Scientist: The starting design is a 67-residue minibinder against the 16S rRNA methyltransferase RsmD from a Halanaerobiaceae bacterium.

Target: MRIIAGEAKGRKLKSIKVTSTRPTPDRIKESVFNIISPYLPVDKGLDLFAGFGGMGIEALSRGVRFFTFVERDFRNCRIIKENLGLAGFQDRALVRKEDVREFLLQSEEKYDLIFLDPPYREGLVGDTIKLIIEGEILNEDGIIVAEYEKELEPAVPPGTELLTERHYGDTGISVFKKEE

Starting design: QTLREVFYELKRRIFEEFIAAKKAAGEYDPEDVDEDELNPEFYDYLMANGESLEELLELKRAYRRQQ

Co-folded model of the target and the binder:
């Protein structure tokens, strides 16, 4: 995988195919950033179920000032840190080895842009967004970008408004904001 | 005791209830527990227990407002 645009455009990022982690394909990553470009740049981002860090690192390259990466797998955390180094963004990131739900329940920070790409499991997208909204983790004008398997498309979570929805083969992308 | 301390004490108590539920189901053996799976299972339990989760979230919102 590689960085598509911005400050670190063209740099290759490390990934490994022996893990259960599947990086977002470059074509889907490009489409997501085309969709959210009107909301950028922002100050603080959060990459939940971060995998190898591809989404958050792309956002840093496109001018998001700081990104927190939450990943439970130790090996994936090491790869995220290596990729941050390859991109030159190590001083603009924090990597947390933690269960996402634990992180969200305990976090006292607010974010402007939140990516979430949980393992394919019914209800996990909805549960995660519940913790974001009710835990007051999302800033007023912030957005949530959810990636999911199309067959597990989530309902619009309570307290949110659906801004955009797209499908790319078996992958769904939904963009939410806080309900006004 | 601060509201943040009350939050973490409640979370600990819910974790103990989760362990008791696993024991009652025959799904917990301290000599053969997979600790890497225990934490995700706890969060599954917590998310399914809406009353306890709401109590934690209310405490979190409260102690954040005190800051």
């Amino acid at each position: 995988m590689r960085i598509i645009a911005g400050e670190a455009k063209g740099r290759k990022l490390k990934s490994i195919k022996v893990t259960s982690t599947r990086p977002t394909p470059d074509r889907i990553k490009e489409s997501v950033f085309n969709i959210i470009s009107p909301y950028l740049p922002v100050d603080k981002g959060l990459d939940l179920f971060a995998g190898f860090g591809g989404m958050g690192i792309e956002a840093l390259s496109r001018g998001v000032r700081f990104f927190t990466f939450v990943e439970r797998d130790f090996r994936n955390c090491r790869i995220i840190k290596e990729n941050l180094g390859l991109a030159g963004f190590q001083d603009r990131a924090l990597v947390r080895k933690e269960d996402v739900r634990e992180f969200l329940l305990q976090s006292e920070e607010k974010y402007d842009l939140i990516f979430l790409d949980p393992p394919y499991r019914e209800g996990l997208v909805g549960d995660t967004i519940k913790l974001i909204i009710e835990g007051e983790i999302l800033n007023e004008d912030g957005i949530i970008v959810a990636e999911y398997e199309k067959e597990l498309e989530p309902a619009v979570p309570p307290g949110t408004e659906l801004l955009t929805e797209r499908h790319y083969g078996d992958t769904g992308i939904s963009v939410f904001k806080k309900e006004e | 005791q601060t509201l943040r301390e009350v939050f973490y004490e409640l979370k600990r108590r819910i974790f103990e209830e989760f362990i008791a539920a696993k024991k009652a189901a025959g799904e917990y053996d301290p000599e053969d527990v997979d600790e890497d799976e225990l934490n995700p299972e706890f969060y599954d339990y917590l998310m399914a227990n809406g009353e306890s989760l709401e109590e934690l979230l209310e405490l979190k919102r409260a102690y954040r407002r005190q800051q």

How does it sit?

Colleague: Its three helices gather around target Leu105. Helix 1 meets Leu105, Gln106 and Glu108; helix 2 reaches Arg72, Arg101 and Arg121; helix 3 runs from Lys130 and Glu134 toward Glu108 and Glu136. Residues we number 72 or higher are the target's, and the rest are the binder's. Nothing here has been made or measured, so all structures and outcomes are computed. Each candidate is compared with the reference, the best design so far.

Scientist: What does Y8K+L57V do?

Colleague: It ranks far lower. In helix 1, Lys8 loses the tyrosine's packing against Gln106, and Lys11's hydrogen bond there disappears. Val57 in helix 3 still touches Glu134. Either mutation could be responsible.

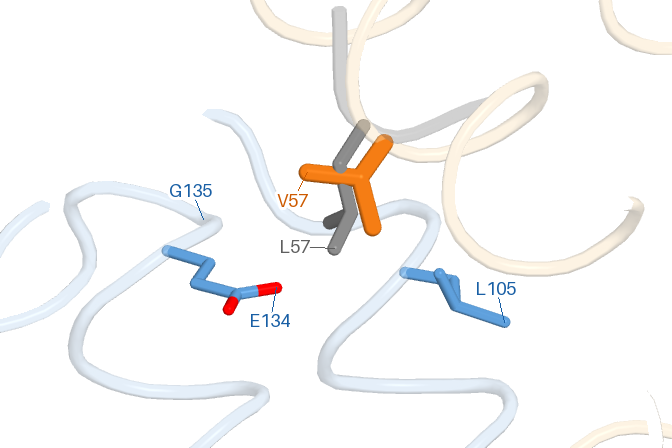
L57V near target Leu105 and Glu134, with the old side chain gray, the new one orange and target residues blue. Dashes in these pictures mark polar contacts in a single prediction; the description keeps to bonds found in a majority of the models.

Scientist: And L57Y alone?

Colleague: It is expected to hurt badly. Leu57 rests against Glu134, but with tyrosine the binder has no reliable placement. The ring may be too bulky here.

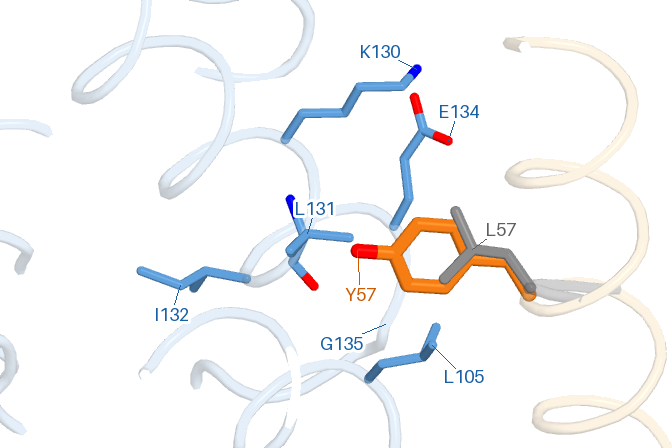
L57Y, overlaid on the earlier pose, near target Leu105 and Glu134.

Scientist: What about K11L+R64D?

Colleague: That candidate is far inferior by the score. Leu11 cannot replace the lysine's hydrogen bond to Gln106. In helix 3, Asp64 loses the arginine's bonds to the backbone of Glu108, Gly135 and Glu136, and brings negative charge to an acidic patch. Both changes could contribute.

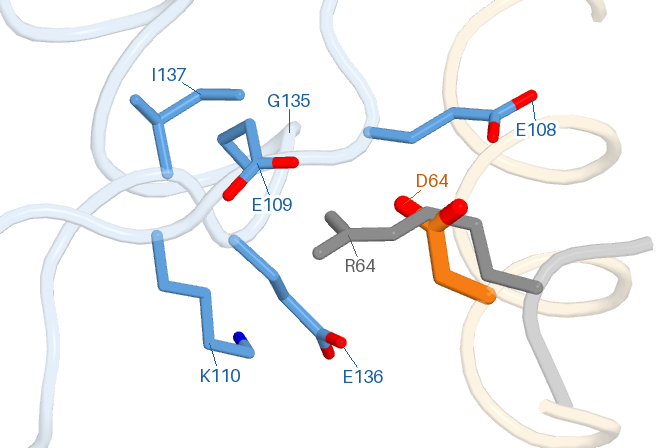
R64D beside target Glu108, Gly135 and Glu136.

Scientist: How does Y43N+R64E fare?

Colleague: It ranks much worse. In helix 2, Asn43 hydrogen-bonds to Asp99 and stays against Arg101, but loses the ring's contact with Glu102. Glu64 sits near Glu136, where repulsion is plausible, though the effects cannot be separated.

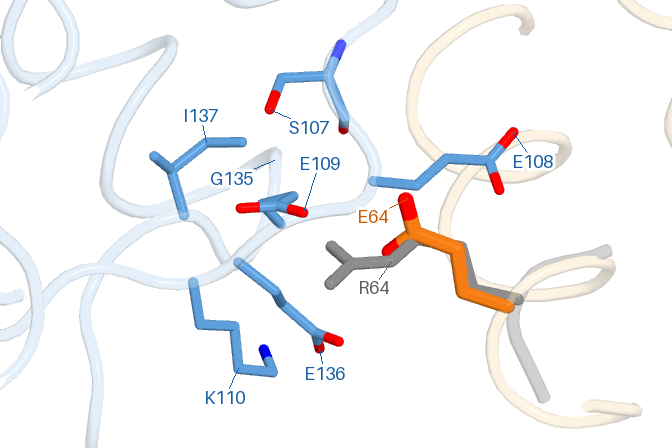
R64E beside target Glu108 and Glu136.

Scientist: Does F7Y change anything?

Colleague: It is predicted to be deleterious. Phe7 packs against Leu105, whereas tyrosine hydrogen-bonds to its backbone. Tyr8 and Lys11 lose Gln106, and Leu56 loses Leu105, so accommodating the hydroxyl may disturb neighboring contacts.

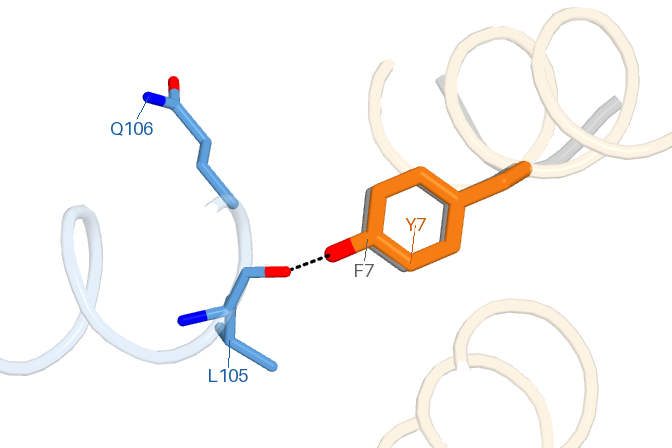
F7Y beside target Leu105 and Gln106.

Scientist: What happens with L53E?

Colleague: It ranks far lower, with no dependable model of the complex. Leu53 in helix 3 lies against Lys130. Glutamate might seem a natural partner, but the position probably needs nonpolar packing, which a lysine's long carbon chain can offer.

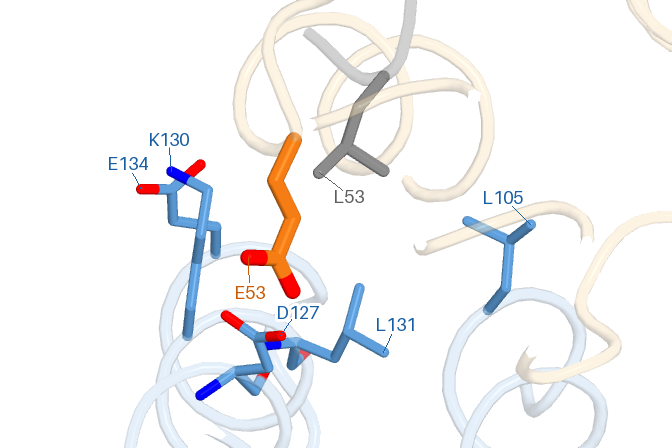
L53E, overlaid on the earlier pose, near target Lys130 and Leu131.

Scientist: And Y43F+E54S?

Colleague: The pair is predicted to be neutral, so the reference stays. Phe43 keeps the packing against Arg101 and Glu102 and adds Leu105, suggesting the hydroxyl is dispensable. Neither residue at position 54, in helix 3, contacts the target steadily.

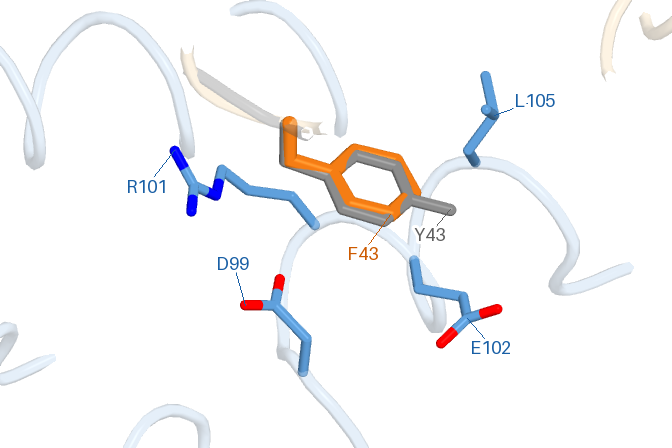
Y43F among target Arg101, Glu102 and Leu105.

Scientist: Where does R64L land?

Colleague: It ranks higher and becomes the reference. Leucine gives up the arginine's backbone hydrogen bonds but still packs against Glu108, while Lys60 gains packing and a backbone bond at Gly135. Removing a positive charge near Lys110 may help, as may letting Lys60 settle.

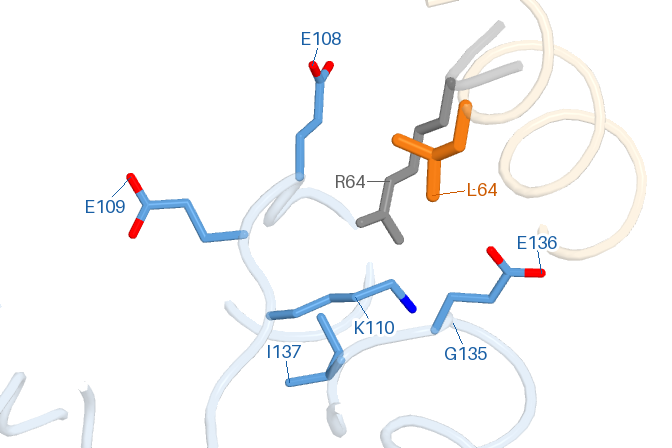
R64L near target Glu108, Lys110 and Gly135.

Scientist: What does R4K+P40Y do on top of that?

Colleague: It is superior by the score, and both mutations carry forward. Lys4 in helix 1 preserves the salt bridge with Glu108. Tyr40 in helix 2 keeps the proline's packing on Arg72 and backbone bond to Arg101, adding a hydrogen bond to Arg121. Asp36 switches from Arg72's backbone to a salt bridge with Lys97. The tyrosine's reach is a plausible explanation, but neither mutation appears alone.

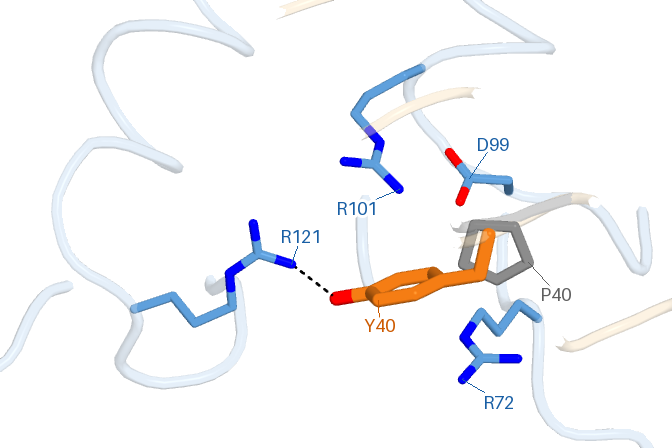
P40Y among target Arg72, Arg101 and Arg121.

Scientist: How about Y8H+K60H?

Colleague: It is expected to hurt. His8 only grazes Gln106, where tyrosine packs. In helix 3, Lys60 bonds to the backbone of Leu104, Leu105, Ser107 and Gly135; histidine retains Leu105 and Ser107 only. A long, flexible amine probably suits that cluster better, though the blame may be shared.

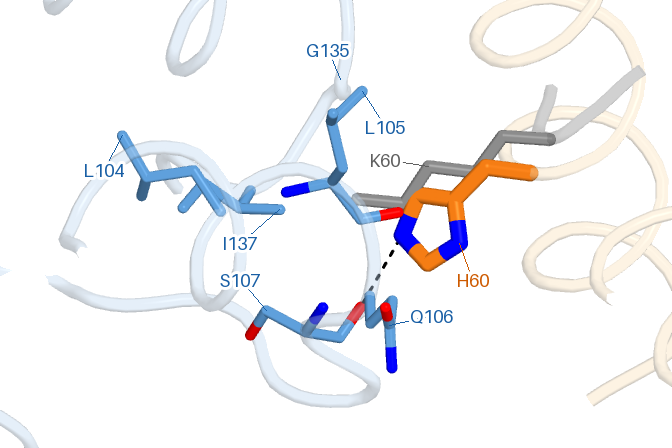
K60H near target Leu104, Leu105, Ser107 and Gly135.

Scientist: And E54W+Y63D?

Colleague: It ranks much worse, and its placement is uncertain. In the current reference, Glu54 forms a salt bridge with Lys130, and Tyr63 in helix 3 packs against Glu108. Tryptophan cannot make that bridge, and aspartate might repel Glu108, but these are guesses.

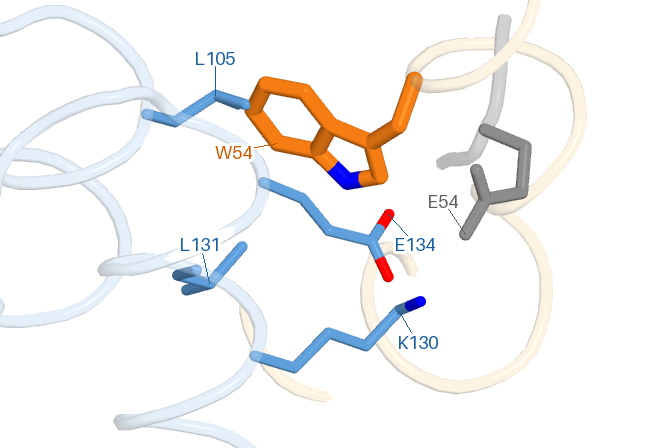
E54W, overlaid on the earlier pose, near target Lys130 and Glu134.

Scientist: What comes of D44A?

Colleague: It ranks about level and is not kept. Asp44 in helix 2 forms salt bridges with Arg101 and Arg121, while alanine merely brushes Arg101. Tyr40 and Met47 gain packing against Arg101, which may compensate.

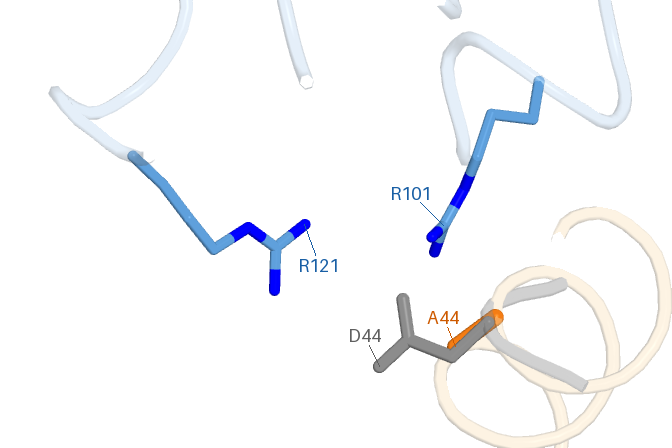
D44A beside target Arg101 and Arg121.

Scientist: What about F7L+K60Q?

Colleague: The candidate is predicted to be strongly deleterious. Leu7 scarcely reaches Leu105, which the phenylalanine covers. Uncharged Gln60 keeps backbone bonds to Leu104 and Ser107 but loses those to Leu105 and Gly135. Both mutations thin the contacts around Leu105, perhaps jointly explaining the drop.

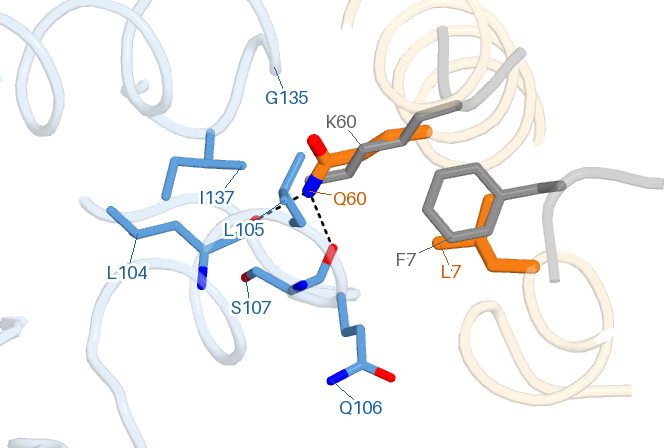
K60Q and F7L around target Leu104, Leu105, Ser107 and Gly135.

Scientist: How does M47K+L64M compare?

Colleague: It is far inferior by the score. Met47 in helix 2 packs against Asp127 and Leu131; lysine forms a salt bridge with the former but loses the latter. Met64 keeps Glu108 and adds Glu136. Placing a charge near nonpolar Leu131 may be costly, though that change is not isolated.

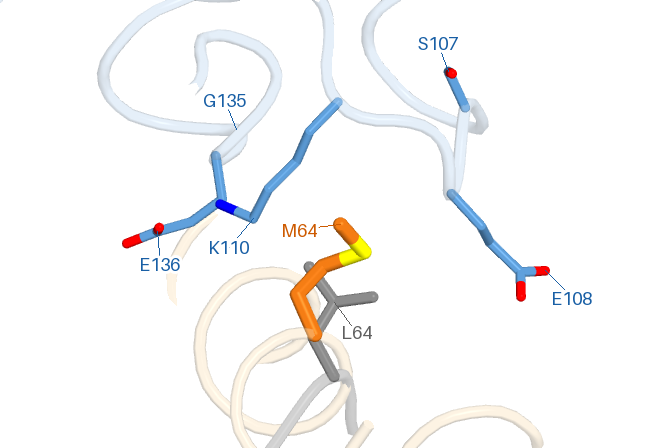
L64M near target Glu108 and Glu136.

Scientist: And L46F+L64F?

Colleague: It ranks far lower. Phe46 in helix 2 packs against Leu105, which leucine hardly reaches, and Phe64 extends beyond Glu108 to Lys110 and Glu136. However, Lys4 loses its salt bridge, and Lys11 and Asn39 lose hydrogen bonds to Gln106 and Glu102. The added bulk may shift the binder.

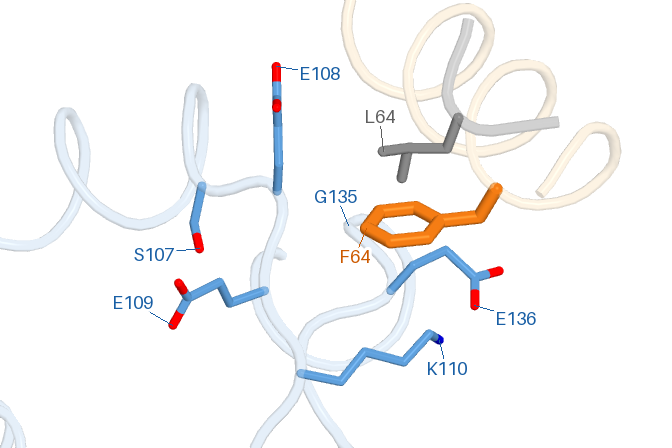
L64F among target Glu108, Lys110 and Glu136.

Scientist: What does Y8T+L57R give?

Colleague: It is expected to hurt greatly. The reference has Tyr8 against Gln106 and Leu57 against Leu105 and Glu134, while this candidate has no trustworthy pose. Threonine may be too short, or arginine ill suited to Leu105.

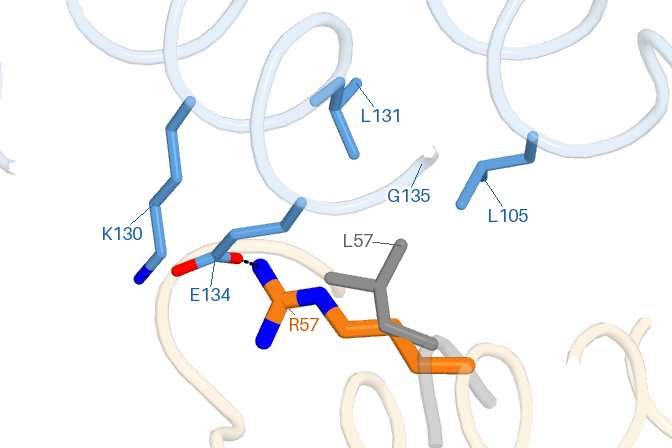
L57R near target Leu105 and Glu134.

Scientist: And L56Y?

Colleague: It ranks worse. Tyr56 in helix 3 packs against Leu105 as leucine does, but Phe7 loses Leu105, Tyr8 loses Gln106, and Lys4 loses Glu108. The larger ring may push helix 1 aside.

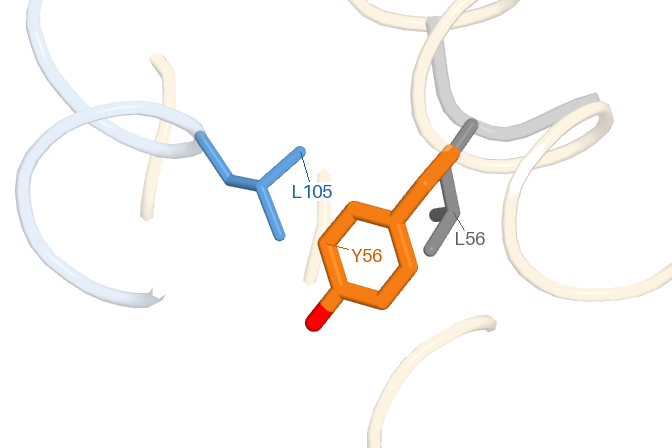
L56Y against target Leu105.

Scientist: Which design is best overall?

Colleague: The one carrying R4K+P40Y+R64L. It ranks far higher than the start, and its interface is predicted with confidence.

Final design: QTLKEVFYELKRRIFEEFIAAKKAAGEYDPEDVDEDELNYEFYDYLMANGESLEELLELKRAYLRQQ

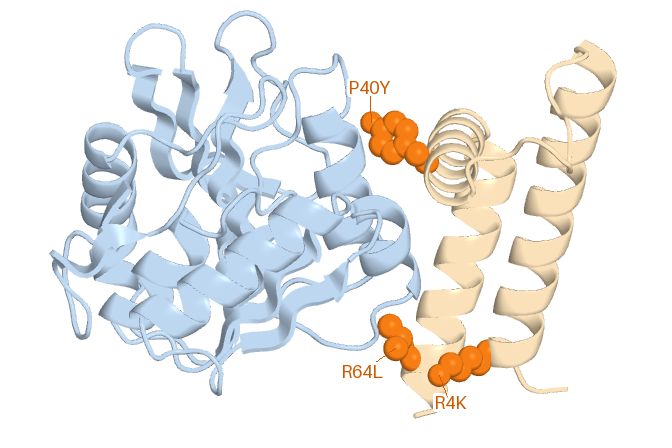
The final complex, with the target pale blue, the binder pale orange and the changed side chains as orange spheres.

Scientist: So what does this target want from a binder?

Colleague: The predictions favor close nonpolar packing around Leu105 and toward Lys130, using Phe7 and leucines at 53, 56 and 57. They favor leucine over arginine at 64, against Glu108.

With less certainty, since the evidence comes from paired mutations, they favor Lys60 for the target's backbone, Tyr8 and Lys11 at Gln106, and Met47 at Leu131. The same caveat covers a positive residue at 4, Tyr40 reaching Arg121, and an aromatic ring at 43. Asp44's salt bridges appear dispensable.

They argue against tyrosine at 7, 56 or 57, glutamate at 53, and probably acids at 64. An added contact is no guarantee of a better rank, particularly when neighboring residues lose theirs.